Designing a minibinder against a glyoxalase-like domain protein

The target is a glyoxalase-like domain protein from Nitrososphaeria.

Target sequence: MPTVQHFEIPADDVERAIKFYKGVFDWSTQKLSNPEDSSKDYWFFETKDENGNKGIGGGLMKRQAPEHSATNYITVPSVDDYASRIEEAGGKVIMPKTEIPDMGFIIVFLDTENNMFGLYEAIKK

Starting binder: SKKKGLKPIFANFAGILMAVWGDYFIPLDQKEKVFIVRKKDKNKKYKIIKKLKKLKETLDYVRELLN

The two are predicted to dock like this:
């Protein structure tokens, strides 16, 4: 059953954003190690409900270009299958299936209202 | 003549930056650390036409192709 499982937020000042989300929503962050690219950092948001159960988490990164905006990702069992369903339903795939090393595959699409979303298929073990 | 004023659309999943601009798809290849410019043909298949190391140069290159 597809659900939103990930969000991404670009920031012009990552440290300011971390303080904002911690201060307002008590979200915590965990920095992703990237031994091949020390100049590009990525943080994961951890969110929790009122009982301490894990909520939907997301990513935080330095804004890469002026047009870079927040995006939600819907987790699906197959990006190929759901890309076909999206196009048949009047949406448009705008970024084709792309491998994310060690994590799986994404596509990016526009819905019928021109809103941008991603699809994410996790790698199978 | 194509639509003037087209803007690139960006996504960044787990540090993998990618962009689409008209018929051009521009993912960052993490292994080679280059942006790969791919052009969509009439059969909706992408052909690699250029590899560039820096985002600004890559976008400038695609901008010239769209003009």
């Amino acid at each position: 059953m597809p659900t939103v499982q990930h969000f991404e937020i670009p920031a012009d000042d990552v440290e300011r954003a971390i303080k904002f989300y911690k201060g307002v929503f008590d979200w915590s962050t965990q920095k992703l190690s990237n031994p091949e690219d020390s100049s590009k950092d990525y943080w994961f948001f951890e969110t929790k409900d009122e009982n301490g159960n894990k909520g939907i988490g997301g990513g935080l990164m330095k804004r890469q270009a002026p047009e870079h905006s927040a995006t939600n990702y819907i987790t699906v069992p197959s990006v190929d299958d759901y890309a076909s369903r999206i196009e048949e339903a009047g949406g448009k795939v705008i970024m084709p299936k792309t491998e994310i090393p060690d994590m799986g595959f994404i596509i990016v699409f526009l819905d019928t209202e021109n809103n941008m979303f991603g699809l994410y298929e996790a790698i199978k073990k | 003549s194509k639509k003037k004023g087209l803007k690139p659309i960006f996504a960044n999943f787990a540090g993998i930056l990618m962009a689409v601009w008209g018929d051009y798809f521009i993912p960052l290849d993490q292994k080679e650390k280059v942006f790969i410019v791919r052009k969509k043909d009439k059969n909706k298949k992408y052909k690699i036409i250029k590899k560039l190391k820096k985002l600004k140069e890559t976008l400038d290159y695609v901008r010239e192709l769209l003009n």

All structures and binding outcomes described here are computed predictions rather than measurements.

The starting binder is the first template, meaning the best design so far, on which each change is made and judged. The first trial is F25V, at a binder strand residue that rests against target M95 and P96. The variant ranks lower. The model cannot place it reliably, perhaps because valine is too short to cover this nonpolar patch.

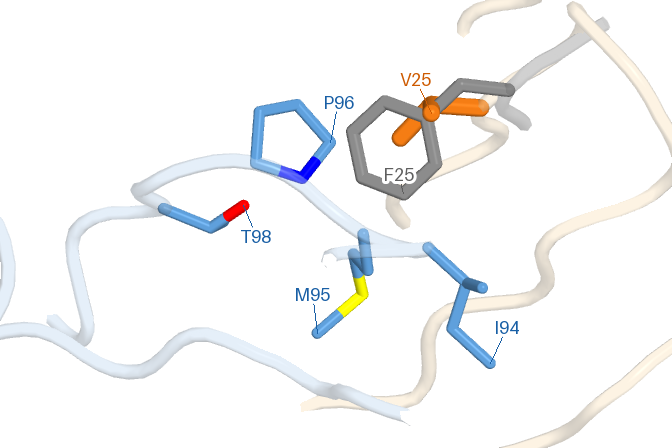
F25V near target I94, M95, P96 and T98, with the old side chain in gray, the new one in orange and target residues in blue. Dashes in these pictures mark polar contacts in a single prediction; a bond that most other predictions lack is treated as absent in the text.

F25K replaces the same ring, on target M95 and P96, with lysine. By the model, this design is less likely to bind. Its placement is again uncertain, and a flexible, charged side chain is probably a poor substitute for a broad nonpolar face.

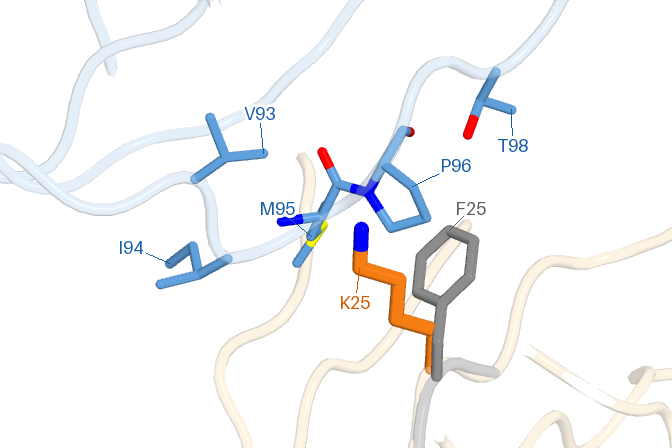
F25K, overlaid on the template's pose, near target I94, M95, P96 and T98.

L17Q changes a binder leucine that lies against target Q64. It ranks higher and becomes the template. The glutamine keeps that contact and adds a hydrogen bond to the backbone of target S39, so an amide seems to suit these polar surroundings. Elsewhere, binder I9 reaches target M116, while binder N12 meets target Y42 and hydrogen-bonds to Q64.

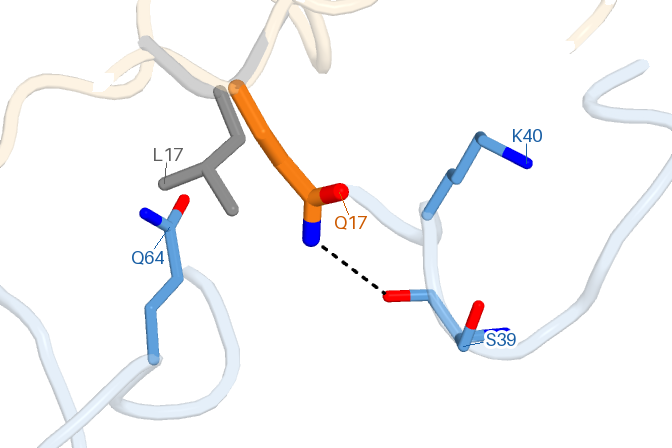
L17Q beside target S39, K40 and Q64.

Q17F puts a ring in place of the glutamine that now touches target S39 and Q64. The result ranks far lower, with no dependable binding arrangement. Phenylalanine's side chain cannot make the hydrogen bond and may be too bulky here.

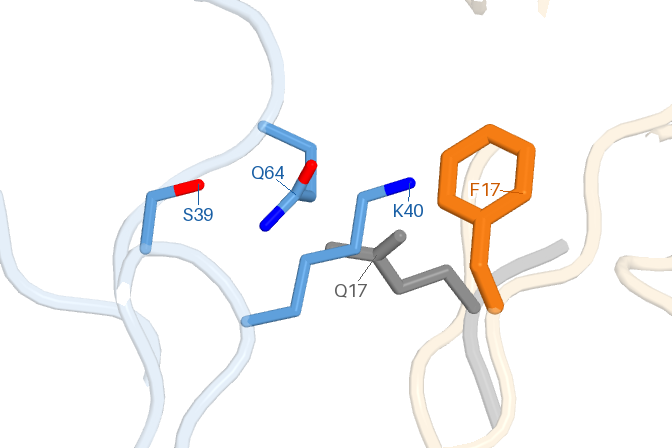
Q17F with target S39, K40 and Q64.

Binder F13 sits on a strand among target H6, E8, Y73, I100, M103, I106 and Y120, its backbone hydrogen-bonded to E8. F13I makes binding far less likely, by the model. No convincing complex emerges, suggesting that a smaller, branched side chain cannot fill this largely aromatic and nonpolar pocket.

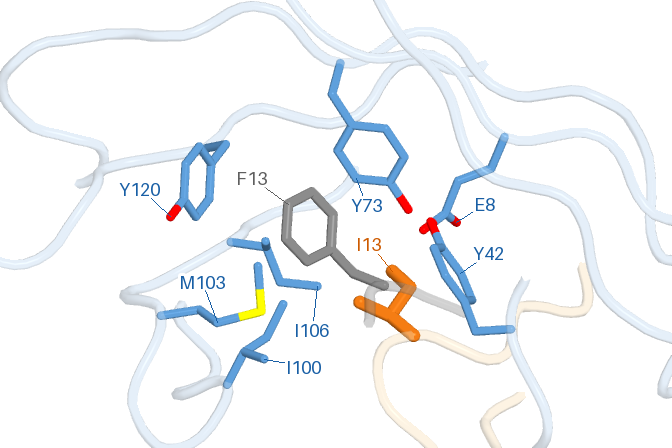
F13I among target E8, Y73, I100, M103, I106 and Y120.

F13H offers the same target pocket a different ring in place of phenylalanine. It ranks far lower, and its position on the target is unresolved. Histidine is smaller and more polar, so the pocket probably needs hydrophobic bulk as well as a flat shape.

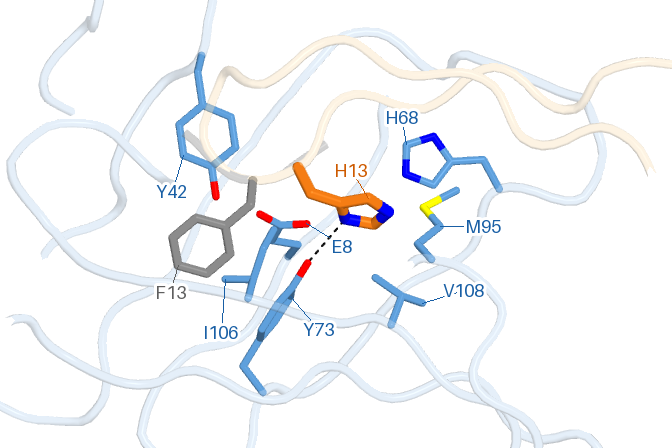
F13H among target E8, Y42, H68, Y73, M95 and I106.

Y46V shortens a binder strand residue that leans on target P96. This variant falls below the template in rank. Valine makes no consistent contact with the target, and the loss of favorable packing between an aromatic ring and proline is the likely cost.

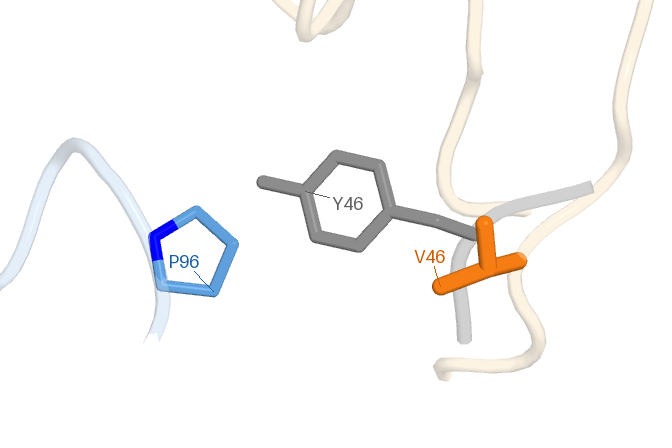
Y46V beside target P96.

Binder N12 touches target Y42 and M61 and hydrogen-bonds to Q64. With N12I, the model finds binding far less likely and gives no trustworthy placement. Isoleucine is similar in size but branches next to the backbone and has no amide, so both shape and polarity may matter.

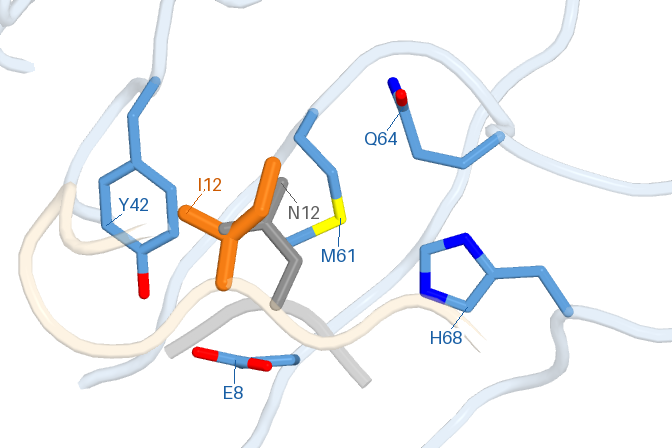
N12I near target E8, Y42, M61, Q64 and H68.

Q17T tries a shorter polar residue where the binder's glutamine spans target S39 and Q64. It ranks lower. Threonine only grazes Q64 and loses the bond to S39, probably for lack of reach. Binder N12 also loses its bond to target Q64, and the backbone hydrogen bonds made by binder residues 12 to 14 rearrange.

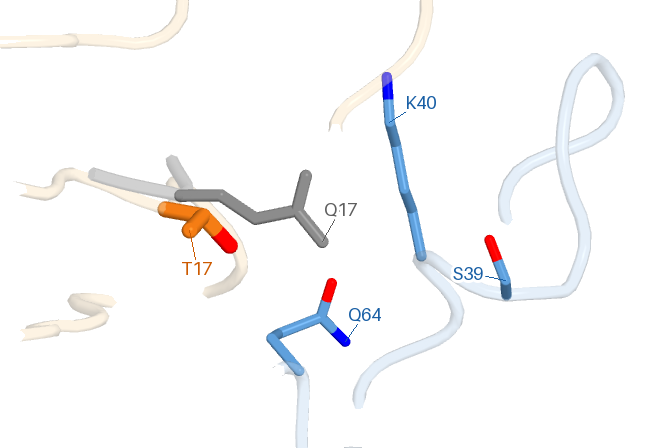
Q17T next to target S39, K40 and Q64.

F10L alters a binder strand residue lying against a target loop at Q64, A65, E67 and H68. Binding becomes less likely, by the model. Leucine keeps these contacts except E67, which suggests that the wider ring covers the loop better. The bond from binder N12 to target Q64 also disappears, as does the contact of binder I16 with target P101.

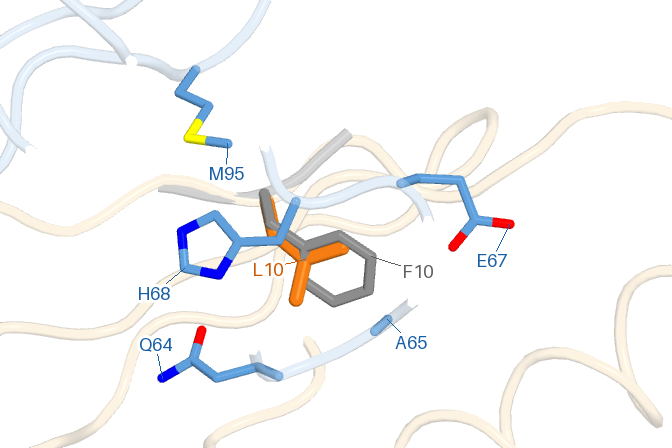
F10L against target Q64, A65, E67 and H68.

Q17R brings a long, positive side chain to the binder position touching target S39 and Q64. The design ranks lower. Arginine still lies against Q64 but makes no bond to S39, and binder L28 loses touch with target K40. Together with leucine, phenylalanine and threonine, this suggests that the site prefers glutamine's combination of length and neutral polarity.

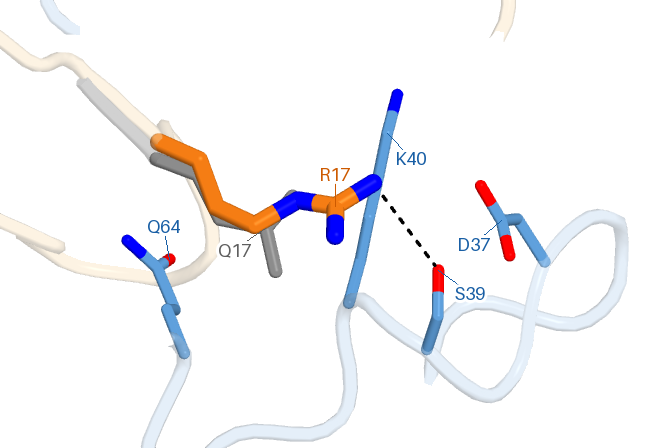
Q17R near target D37, S39, K40 and Q64.

P27V changes a proline in a binder strand that has no consistent target contact. The variant ranks far higher and becomes the template, carrying L17Q with it. Valine merely brushes target T98, too little to explain the gain. A plausible reason is structural: proline lacks a backbone NH and disrupts strands, whereas valine favors them. Contacts shift elsewhere too, with binder K7 forming a salt bridge to target E67 as binder P8 and F10 lose touch with it.

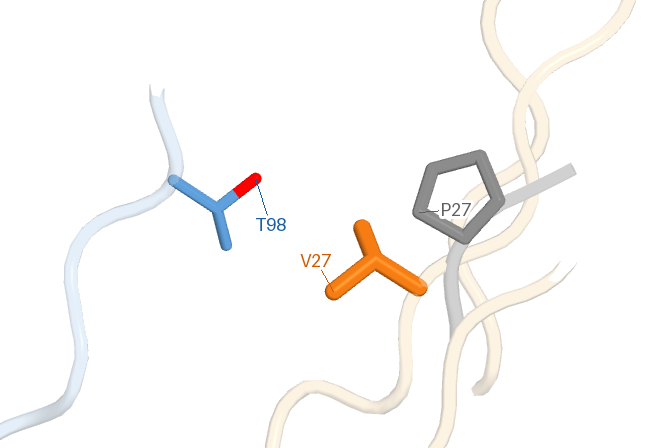
P27V beside target T98.

F13I is now tried on this template, where binder F13 contacts target H6, Y73, I100, M103, I106 and Y120. Once more it ranks far lower and cannot be placed with confidence. The gain from P27V apparently does not relieve the need to fill this pocket.

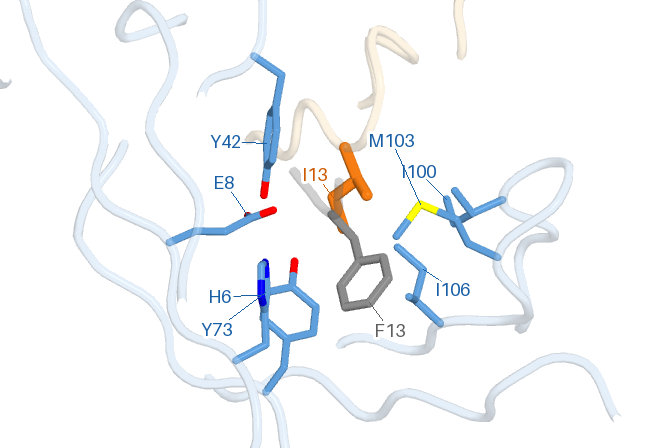
F13I among target H6, Y42, Y73, I100, M103 and I106.

I9Y enlarges a binder strand residue that touches only target I94. The model rates this design more likely to bind, and the change joins L17Q and P27V in the template. Tyrosine extends across target I94, L110 and M116, probably burying more of their nonpolar surface. Binder P8 and F10 regain target E67, while the salt bridge from binder K7 is lost.

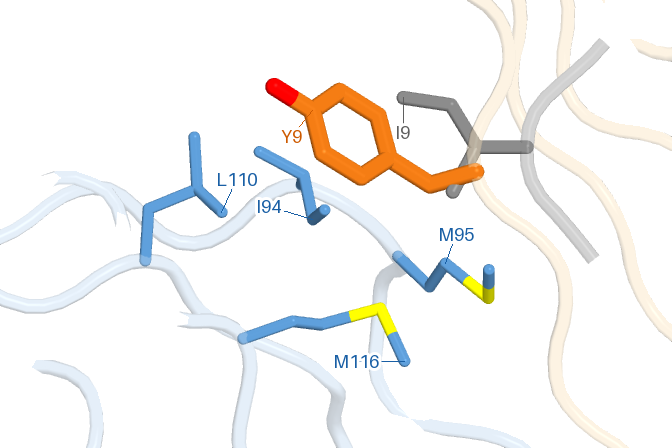
I9Y with target I94, M95, L110 and M116.

L52F changes a binder strand residue with no lasting target contact. The rank stays about the same, so the template keeps leucine. Phenylalanine does not engage the target either, which likely explains the indifference.

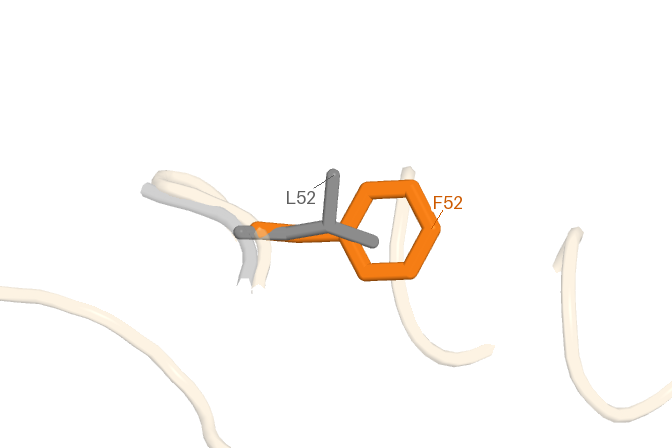
L52F, with no target residue close enough to be drawn.

V27S places a small polar residue where the binder's valine lightly touches target T98. Binding is far less likely, by the model, and no reliable complex results. Serine restores the backbone NH just as valine does, so simply removing proline seems insufficient. Valine's strand preference or nonpolar bulk may be what supports the fold.

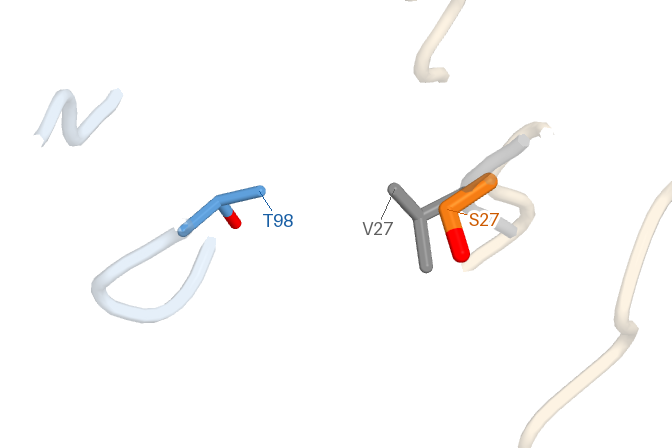
V27S next to target T98.

F10P puts proline at the binder strand position that covers target A65, E67 and H68. It ranks far lower, with the binding geometry left uncertain. The change removes the aromatic ring and probably also distorts the strand carrying binder Y9, N12 and F13.

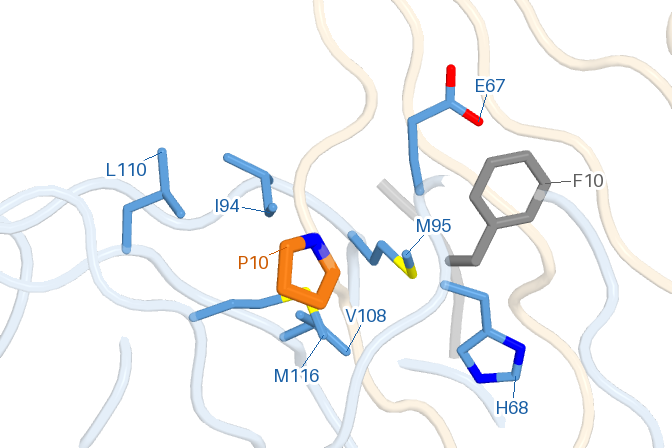
F10P, overlaid on the template's pose, near target E67, H68, I94 and M95.

N12Y replaces the binder asparagine that touches target Y42 and M61 and hydrogen-bonds to Q64 and, through backbone, to E8. The variant ranks far lower. Tyrosine lies against target E8, M61, Q64 and H68 and makes a backbone bond with Y73, but both earlier bonds are gone. Binder I16, Q17 and M18 also lose target P101, Q64 and T98, respectively. As with isoleucine, the small amide seems to be missed, and the ring may push the adjoining strand aside.

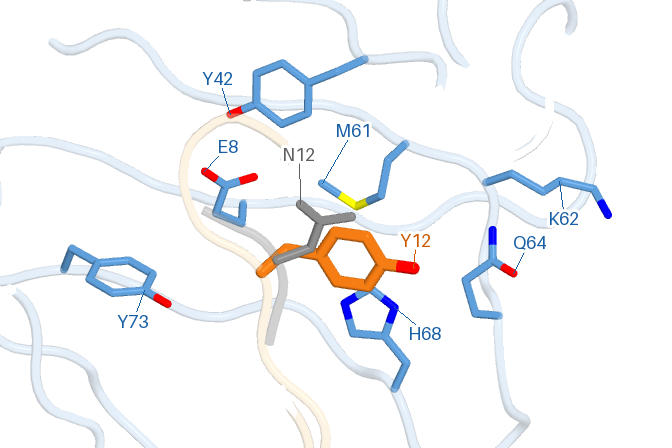
N12Y among target E8, Y42, M61, Q64, H68 and Y73.

The best design overall carries I9Y, L17Q and P27V. It ranks far higher than the starting binder, and its interface is predicted with confidence.

Final binder: SKKKGLKPYFANFAGIQMAVWGDYFIVLDQKEKVFIVRKKDKNKKYKIIKKLKKLKETLDYVRELLN

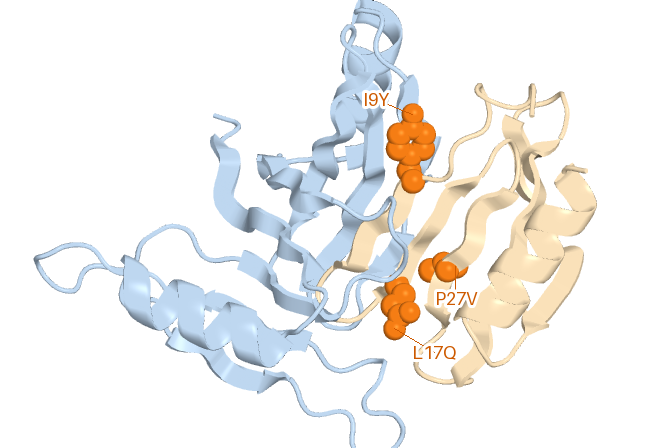
The whole final complex, with the target in pale blue, the binder in pale orange and the side chains changed by I9Y, L17Q and P27V as orange spheres.

The predictions favor a binder that presents aromatic side chains from well-formed strands. Binder F13 fills the pocket around target Y73, I106 and Y120, binder F10 covers the loop at target A65, E67 and H68, and binder Y9 spans target I94, L110 and M116. Binder F25 and Y46 lay their rings on target P96. Binder A11, M18 and V20 add nonpolar packing around target M95, though their preferences are untested.

Near target Q64, the model prefers neutral amides: asparagine at binder position 12 and glutamine at 17, although the latter's bond to target S39 is absent from the final complex. At binder position 27 it favors valine over proline or serine, despite little direct contact. The predictions argue against shrinking the interface rings, replacing the amides with the bulky, branched or charged residues tried here, and placing proline in the strands that form the interface.